# A Nanobody on the Met46–Asp50 Strand: A Study in Side-Chain Recognition

## The site and the starting binder

An acidic side chain, an aspartate, stands out on a strand whose neighbors are mostly greasy: methionines and a leucine, with an asparagine where the strand turns into a loop. The strand belongs to a Ycf48/Hcf136-like domain-containing protein from Bacteroidota, a relative of known photosystem II assembly factors. The binder is a nanobody, a single antibody domain that reaches its target mainly through three loops, CDR1 to CDR3.

Target sequence: MPPLIRRPKELLRISPKDATLIEYSLNDGRTWNRRYKSNNTVGQFMDLMDNGEIILATASKGMFISRNEGRTWNRR

Starting binder sequence: DVQLVESGGGLVQPGGSLRLSCAASGDTNSRYMEGWYRQAPGKQRELVATIFPANLTIYADSVKGRFTISRDNAKNTVYLQMNSLRPEDTAVYYCNAKRRLSRTYTDKYWGQGTLVTVSS

Backbone model:
Amino acid sequence: MPPLIRRPKELLRISPKDATLIEYSLNDGRTWNRRYKSNNTVGQFMDLMDNGEIILATASKGMFISRNEGRTWNRR
Amino acid sequence: DVQLVESGGGLVQPGGSLRLSCAASGDTNSRYMEGWYRQAPGKQRELVATIFPANLTIYADSVKGRFTISRDNAKNTVYLQMNSLRPEDTAVYYCNAKRRLSRTYTDKYWGQGTLVTVSS
């Protein structure tokens, strides 16, 4: 099961139905919205590690960081 | 629980170096993520450096090339080597650690801080 990230105003996750999809929830996990859909550059997300400011992702095509809560991702 | 104790702060001239230590005790595990943060007077706390599993490191742009985070797993200690210090590096430095207690819950721990003053 993919990991859950808790931020002050939202939750973030790798979608359990689609490992290329990052989702967010504004209602404590009751509903989920799309934040980011990966492409061939990133591949499938495997883990997310949040230090409170940046998120480090391990994915099938490498490691990536997001500085904006998973909206964009750059190769590490 | 996990307790974090920082040490190594002090007064140093511009261009000098300091090494901060963060010793962890209690229930630690291999998936531990650690970091250094700092807070200058009148400013919000900001990230300085993070060390992730597999010793992957990320730095704030303002400290890249000058600061190095490292970990000694045998001593349960994380270090911040600070070189080429500048007056704007003056702050209270805090270490932070995160531990995953479950797939959905991450616990966070903070030290009490150590003051670094960079001044002539």

Residues are numbered sequentially along each chain, not by an antibody scheme. Every structure and every outcome below was computed from modeled complexes, not measured, so whether any of these designs really binds is unknown.

In the starting model, the binder's Arg100, in CDR3, formed a salt bridge with the target's Asp47 and hydrogen-bonded through its side chain to the backbone of Leu48. CDR2 covered the nonpolar ground around target Met49, Ile54 and Leu56, while the rest of CDR3 ran toward the target's N-terminus. This design was the first current lead.

## CDR2 over the greasy patch

The first mutant carried two swaps: lysine in place of Phe52 and threonine in place of Arg103. Phe52, in CDR2, had lain against target Met49, Asn51, Ile54 and Leu56; Arg103, in CDR3, had rested on target Met1. My guess is that the pair weakens binding severely, so the current lead stayed. The model gave no trustworthy placement for the mutant, so its contacts cannot be read. A charged lysine probably suits this nonpolar patch poorly, but the pair leaves the blame unassigned.

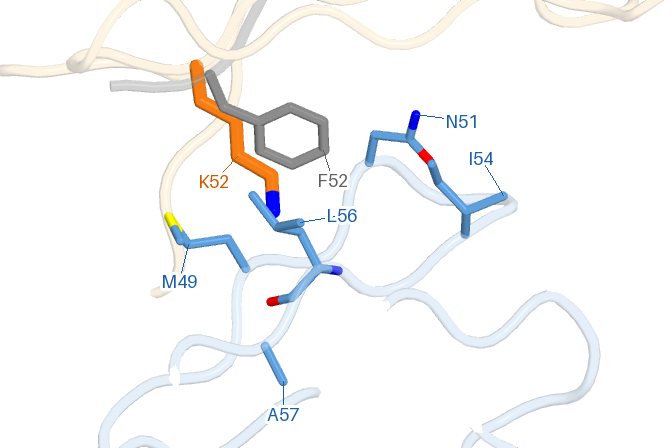
Lysine in place of binder Phe52, laid onto the earlier design's pose near target Met49, Asn51, Ile54 and Leu56, with the old side chain gray, the new one orange and the target's residues blue. Dashes in these pictures mark polar contacts in a single prediction; only those that persist from model to model count as bonds in the text.

The next mutant had valine in place of Leu56, a CDR2 residue that had touched its namesake, Leu56 of the target. The predicted interface after this swap was plausibly more stable, and the mutant became the current lead. Val56 kept that contact and added target Met63 and Arg76, while the backbone of Arg103 gained a hydrogen bond with the backbone of target Leu4. The smaller, branched side chain perhaps fitted this surface more closely.

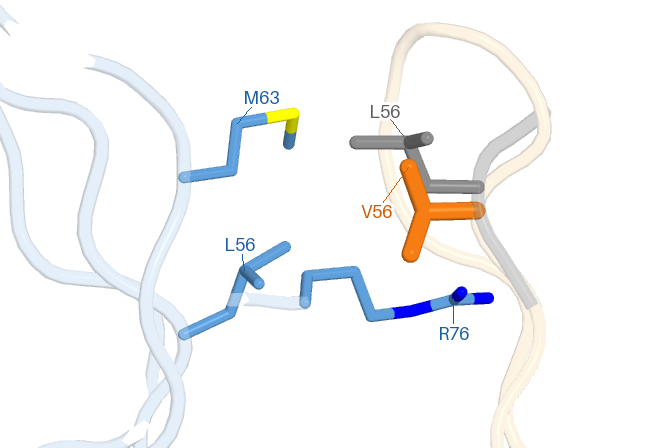
Valine in place of binder Leu56, beside target Leu56, Met63 and Arg76.

Glycine in place of Thr50 came next. This CDR2 threonine had both hydrogen-bonded to target Asn51 and rested against it. The binder with glycine was predicted to underperform the current lead, which was retained. Gly50 made no lasting contact. Tyr32 also lost target Met49, and Met33 lost Asn51, although the side chain of Lys98 gained a hydrogen bond to the backbone of Asn51. Glycine has no side chain with which to replace threonine's polar contact, which probably accounts for much of the loss.

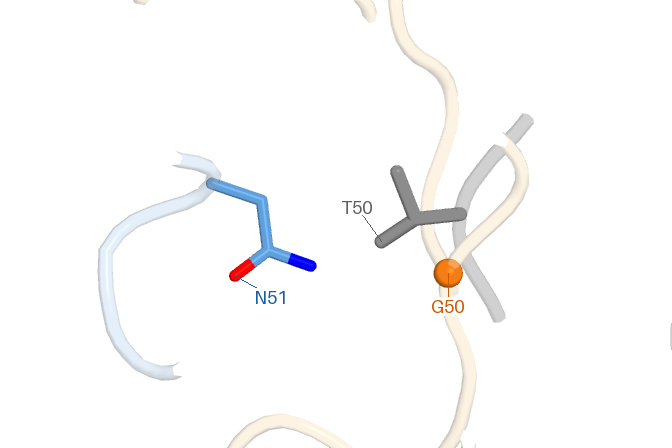
Glycine in place of binder Thr50, beside target Asn51.

Another double mutant put histidine in place of Phe52 and leucine in place of Arg100. The first residue covered the greasy patch; the second held target Asp47 and the backbone of Leu48. The combination was likely a large setback by the model's reckoning, and the current lead did not change. No dependable pose emerged. Histidine is aromatic but more polar than phenylalanine, and leucine cannot pair with an aspartate; either change could have done the harm.

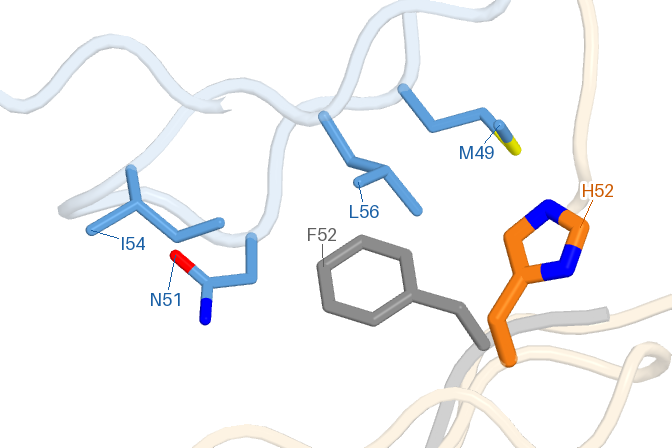
Histidine in place of binder Phe52, laid onto the earlier design's pose near target Met49, Asn51, Ile54 and Leu56.

Leucine in place of Phe52 then tested that position alone, against the same four target residues. My guess is that this swap weakens binding severely; the current lead stood. Again the model could not settle on a pose. Leucine is nonpolar but smaller than phenylalanine and lacks its flat ring, so greasiness alone was apparently not enough here.

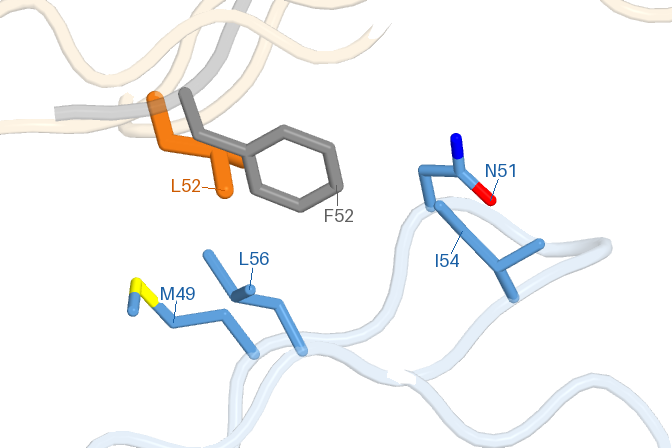
Leucine in place of binder Phe52, near target Met49, Asn51, Ile54 and Leu56.

## From the central strand to the target's N-terminus

The following mutant paired valine in place of Met33 with tryptophan in place of Arg103. Met33, in CDR1, had touched target Met49, Asp50 and Asn51. Arg103 had lain against target Met1 and Pro2, with a side-chain hydrogen bond to the backbone of Met1 and a backbone pairing with Leu4. The predicted interface after both swaps was plausibly less stable, and the lead was kept. Val33 reached only Asn51. Trp103 kept Met1 and the Leu4 pairing but lost the side-chain hydrogen bond. Lys98 gained a salt bridge with target Asp50, evidently without making up the difference. Shorter reach at 33 may have contributed, though the two swaps cannot be separated.

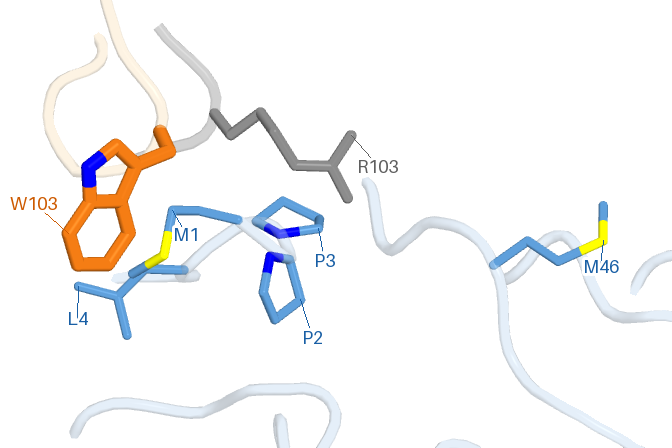
Tryptophan in place of binder Arg103, near target Met1, Pro2, Pro3, Leu4 and Met46.

Methionine in place of Pro53 changed a CDR2 residue that had rested on target Met49. The binder with methionine was predicted to underperform the current lead, so it was not carried forward. Met53 still touched Met49, and Leu47 gained target Ile54, while Thr50 no longer rested on Asn51. These contacts explain little; a flexible side chain in place of a rigid proline may have carried a cost.

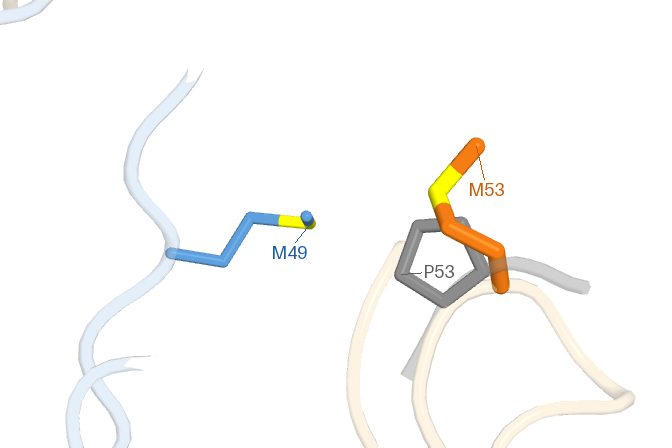
Methionine in place of binder Pro53, beside target Met49.

Phenylalanine in place of Ala54 altered a CDR2 residue with no lasting contact of its own. The swap was likely an improvement, according to the prediction, and this mutant became the current lead. Phe54 came lightly against target Thr58 and Met63, though Arg103 lost its side-chain hydrogen bond to the backbone of Met1. The larger aromatic probably buried some nonpolar surface that alanine had left open.

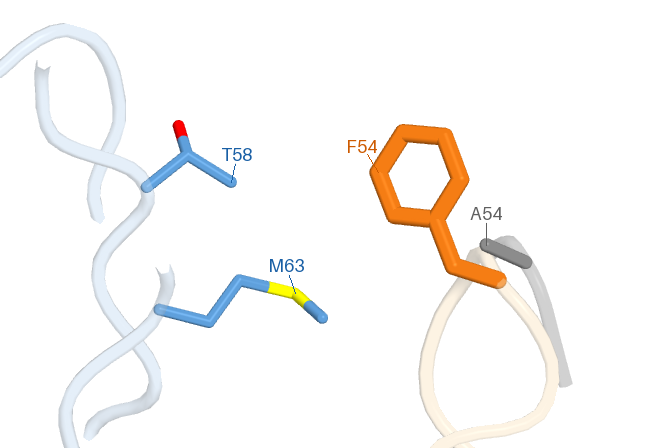
Phenylalanine in place of binder Ala54, near target Thr58 and Met63.

Leucine in place of Ile58 affected a residue at the end of CDR2 that had lain against target Ile54. My guess is that this swap weakens binding, and the current lead remained. Leu58 kept Ile54 and even added target Ile65, so the contacts do not explain the result. The two side chains are equal in size but branch differently, which may matter in a close fit.

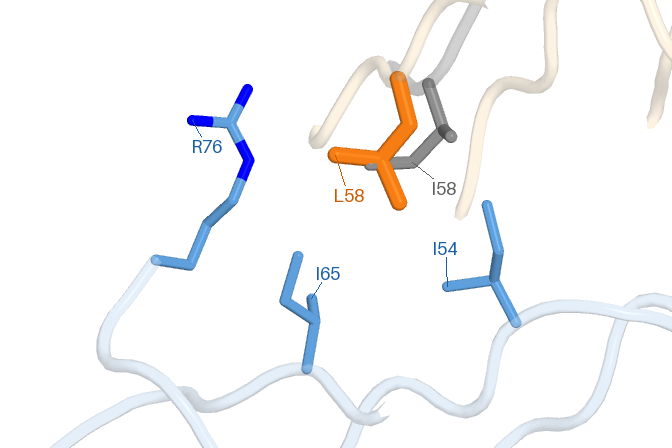
Leucine in place of binder Ile58, near target Ile54, Ile65 and Arg76.

## CDR3 and the aspartate

Isoleucine in place of Arg100 removed the partner of target Asp47 and of the Leu48 backbone. The predicted interface after this swap was plausibly far less stable, and the lead held. Ile100 found no lasting contact, the whole pose shifted, and Thr104 lost target Leu4. New contacts from Leu47, Ile58 and Lys98 did not compensate. A nonpolar side chain cannot answer the aspartate's charge, the likeliest reason for the drop.

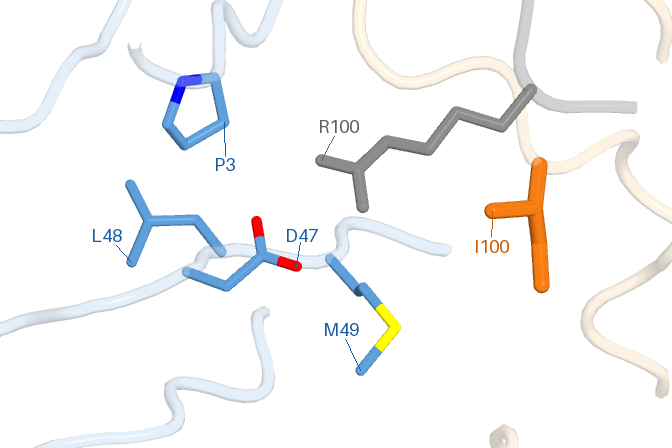
Isoleucine in place of binder Arg100, near target Pro3, Asp47, Leu48 and Met49.

A double mutant then set arginine in place of Lys98 and asparagine in place of Arg100. Lys98 had only grazed target Asp50 and Asn51; Arg100 held Asp47 and Leu48 as before. The binder with both swaps was predicted to underperform the current lead by a wide margin, and was dropped. Arg98 did hydrogen-bond to the backbone of Asn51 and lie against that residue, but Asn100 touched nothing steadily. The positive charge added nothing at 98, which already had one, and was lost at 100, where it faced Asp47; still, the swaps were not tested apart.

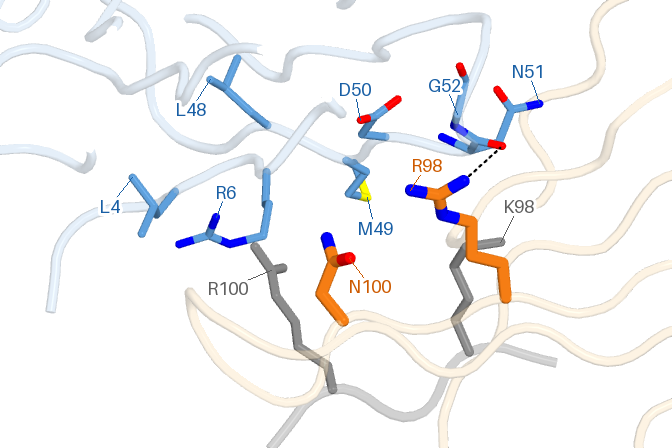
Arginine in place of binder Lys98 and asparagine in place of binder Arg100, near target Leu48, Met49, Asp50 and Asn51.

Aspartate in place of Arg100 reversed the charge opposite target Asp47. This swap was likely a large setback, on the model's evidence, and the lead was unchanged. Asp100 only grazed target Met49, and Thr104 again lost Leu4, while the side chain of Lys98 gained a hydrogen bond to the backbone of Asp50. Two negative charges would be expected to repel rather than pair.

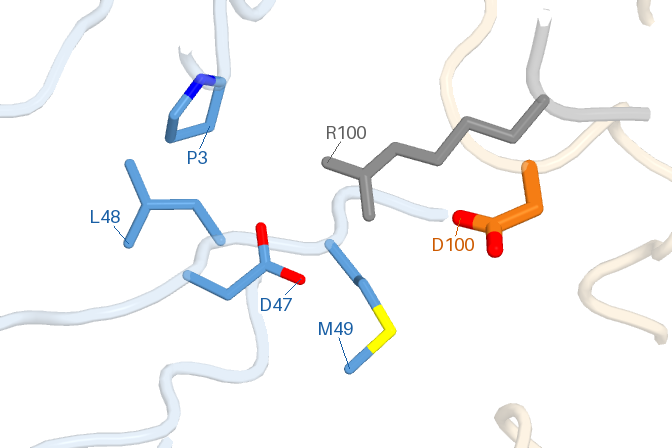
Aspartate in place of binder Arg100, near target Pro3, Asp47, Leu48 and Met49.

## CDR1 and the outer end of CDR3

The next mutant combined isoleucine in place of Met33 with aspartate in place of Asn55. Met33 touched target Met49, Asp50 and Asn51; Asn55, in CDR2, touched nothing steadily. My guess is that the pair strengthens binding greatly, and it became the current lead. Ile33 kept all three contacts and Asp55 made none. Elsewhere, Ile58 gained target Ile65, Lys98 gained Asn51, and the side chain of Arg103 regained its hydrogen bond to the backbone of Met1. A stiffer nonpolar side chain at 33 may have helped, but the gain belongs to the pair.

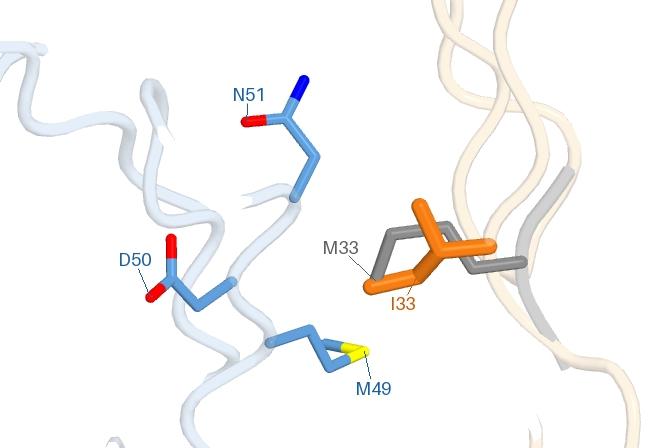
Isoleucine in place of binder Met33, beside target Met49, Asp50 and Asn51.

Another pair followed: isoleucine in place of Arg31, a CDR1 residue without lasting contacts, and tryptophan in place of Tyr105, which had only brushed target Arg6 from CDR3. The predicted interface after the two swaps was plausibly far less stable, and the lead was kept. Trp105 hydrogen-bonded through its side chain to the backbone of Leu48 and lay against Met49, yet Ile33 lost all three of its target contacts. The bulky tryptophan may have claimed space that Ile33 needed, though the pair does not prove it.

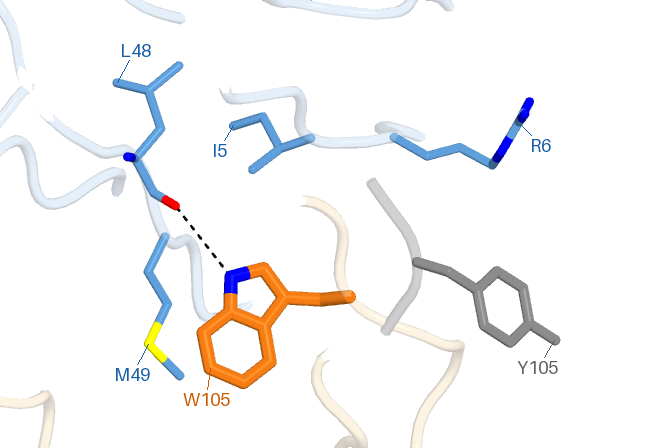
Tryptophan in place of binder Tyr105, near target Ile5, Arg6, Leu48 and Met49.

Glutamate in place of Asp107 lengthened an acidic CDR3 side chain that had made no steady contact. The binder with glutamate was predicted to match the current lead, which therefore stayed. Glu107 made no contact either. With the charge preserved and the target out of reach, little change would be expected.

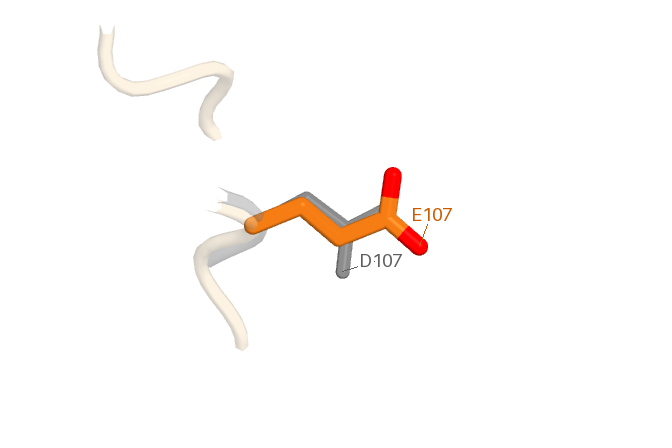
Glutamate in place of binder Asp107, with no target residue close enough to be drawn.

Valine in place of Thr106 changed another CDR3 residue that did not touch the target. The swap was likely a large setback, as modeled, and the lead survived. Val106 also touched nothing, but Tyr32 lost target Met49 and Arg103 lost its side-chain hydrogen bond to the backbone of Met1. Valine resembles threonine in shape but lacks its hydroxyl group, so an effect within the binder is possible; the contacts do not settle it.

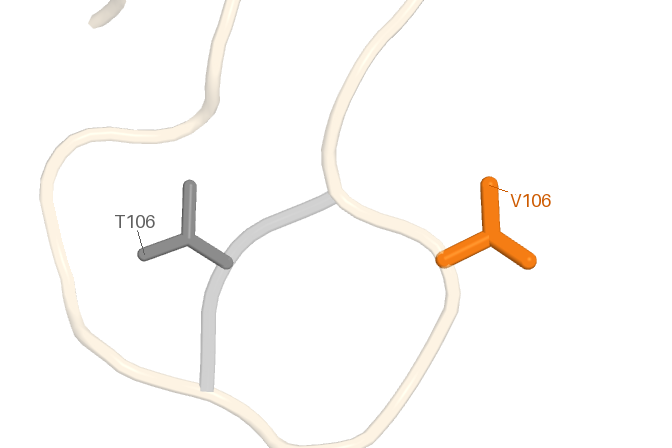
Valine in place of binder Thr106, with the old binder laid onto the new pose and no target residue close enough to be drawn.

## The strand and its charge

Valine in place of Ile33 shortened the CDR1 side chain resting on target Met49, Asp50 and Asn51. My guess is that this swap weakens binding severely, and the current lead stayed. Val33 kept only Asn51. Phe52 gave up target Ile54 for Asp50, and Lys98 lost Asn51. Valine is one carbon smaller than isoleucine, which probably left it short of the other two residues.

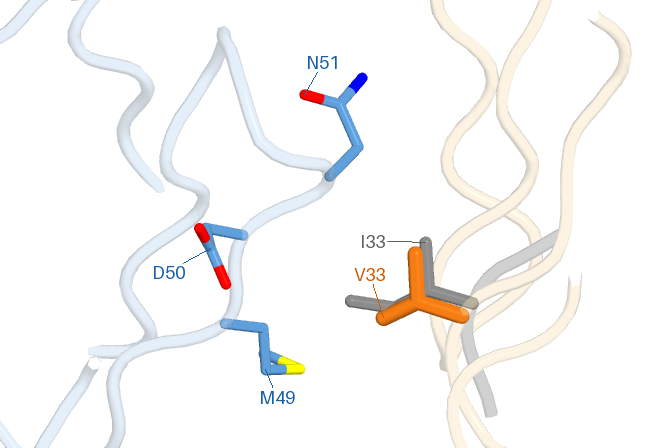
Valine in place of binder Ile33, beside target Met49, Asp50 and Asn51.

Glutamine in place of Arg100 offered a polar but uncharged side chain to target Asp47 and the Leu48 backbone. The predicted interface after this swap was plausibly far less stable, so the lead was not replaced. Gln100 hydrogen-bonded to the backbone of target Leu4 instead, while Arg103 lost its backbone pairing with Leu4 and its side-chain hydrogen bond to Met1. Polarity without positive charge apparently could not stand in for the salt bridge.

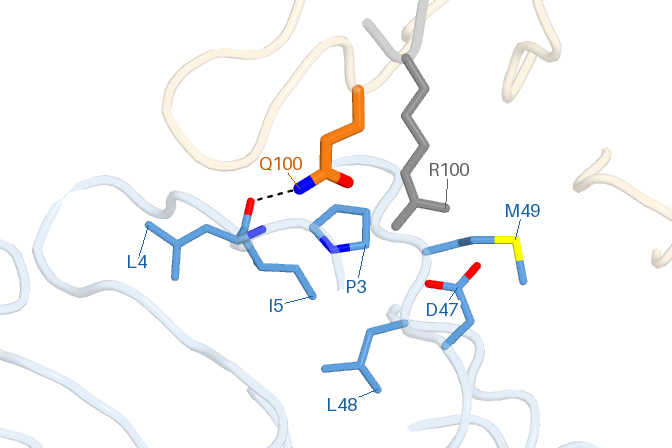
Glutamine in place of binder Arg100, near target Pro3, Leu4, Asp47, Leu48 and Met49.

The overall best design was thus the one with Ile33, Phe54, Asp55 and Val56, predicted to be far better than the starting binder.

Final binder sequence: DVQLVESGGGLVQPGGSLRLSCAASGDTNSRYIEGWYRQAPGKQRELVATIFPFDVTIYADSVKGRFTISRDNAKNTVYLQMNSLRPEDTAVYYCNAKRRLSRTYTDKYWGQGTLVTVSS

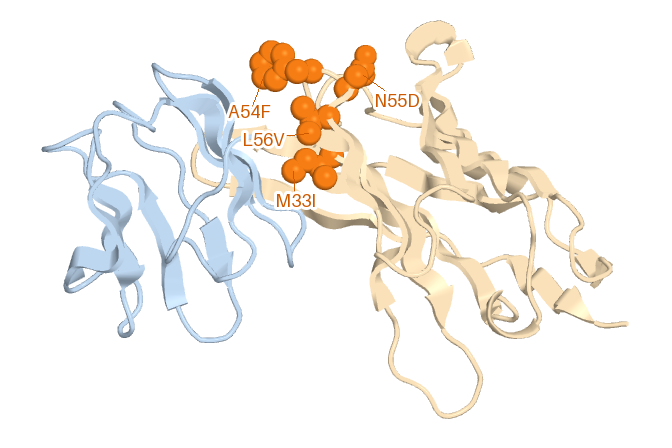
The whole final complex, with the target pale blue, the binder pale orange, and the side chains that differ from the start shown as orange spheres.

## What this target wants from a binder

The predictions favor, above all, a positive charge opposite target Asp47. Arginine at binder position 100 supplied it, and isoleucine, aspartate and glutamine each failed there alone; leucine and asparagine also failed, though in company with other swaps.

They favor a large, nonpolar aromatic at 52, over Met49, Asn51, Ile54 and Leu56. Leucine fell far short on its own, and lysine and histidine did no better in pairs. Around that anchor, valine at 56 was preferred to leucine, phenylalanine at 54 to alanine, proline at 53 to methionine, and isoleucine at 58 to leucine. Threonine at 50 was worth keeping for its hydrogen bond to Asn51.

At 33, isoleucine was clearly favored over valine. Its advantage over methionine is less certain, because aspartate at 55 arrived with it. Arg103 made useful contacts near the target's N-terminus, but its replacements were tried only alongside other swaps, so its own worth remains open.

What the predictions advise against is removing or reversing the charge at 100, trimming the side chains at 33 and 50, and assuming that a new contact must pay for itself. Distance from the target is no guarantee of freedom either: Asp107 tolerated glutamate, but Thr106 did not tolerate valine.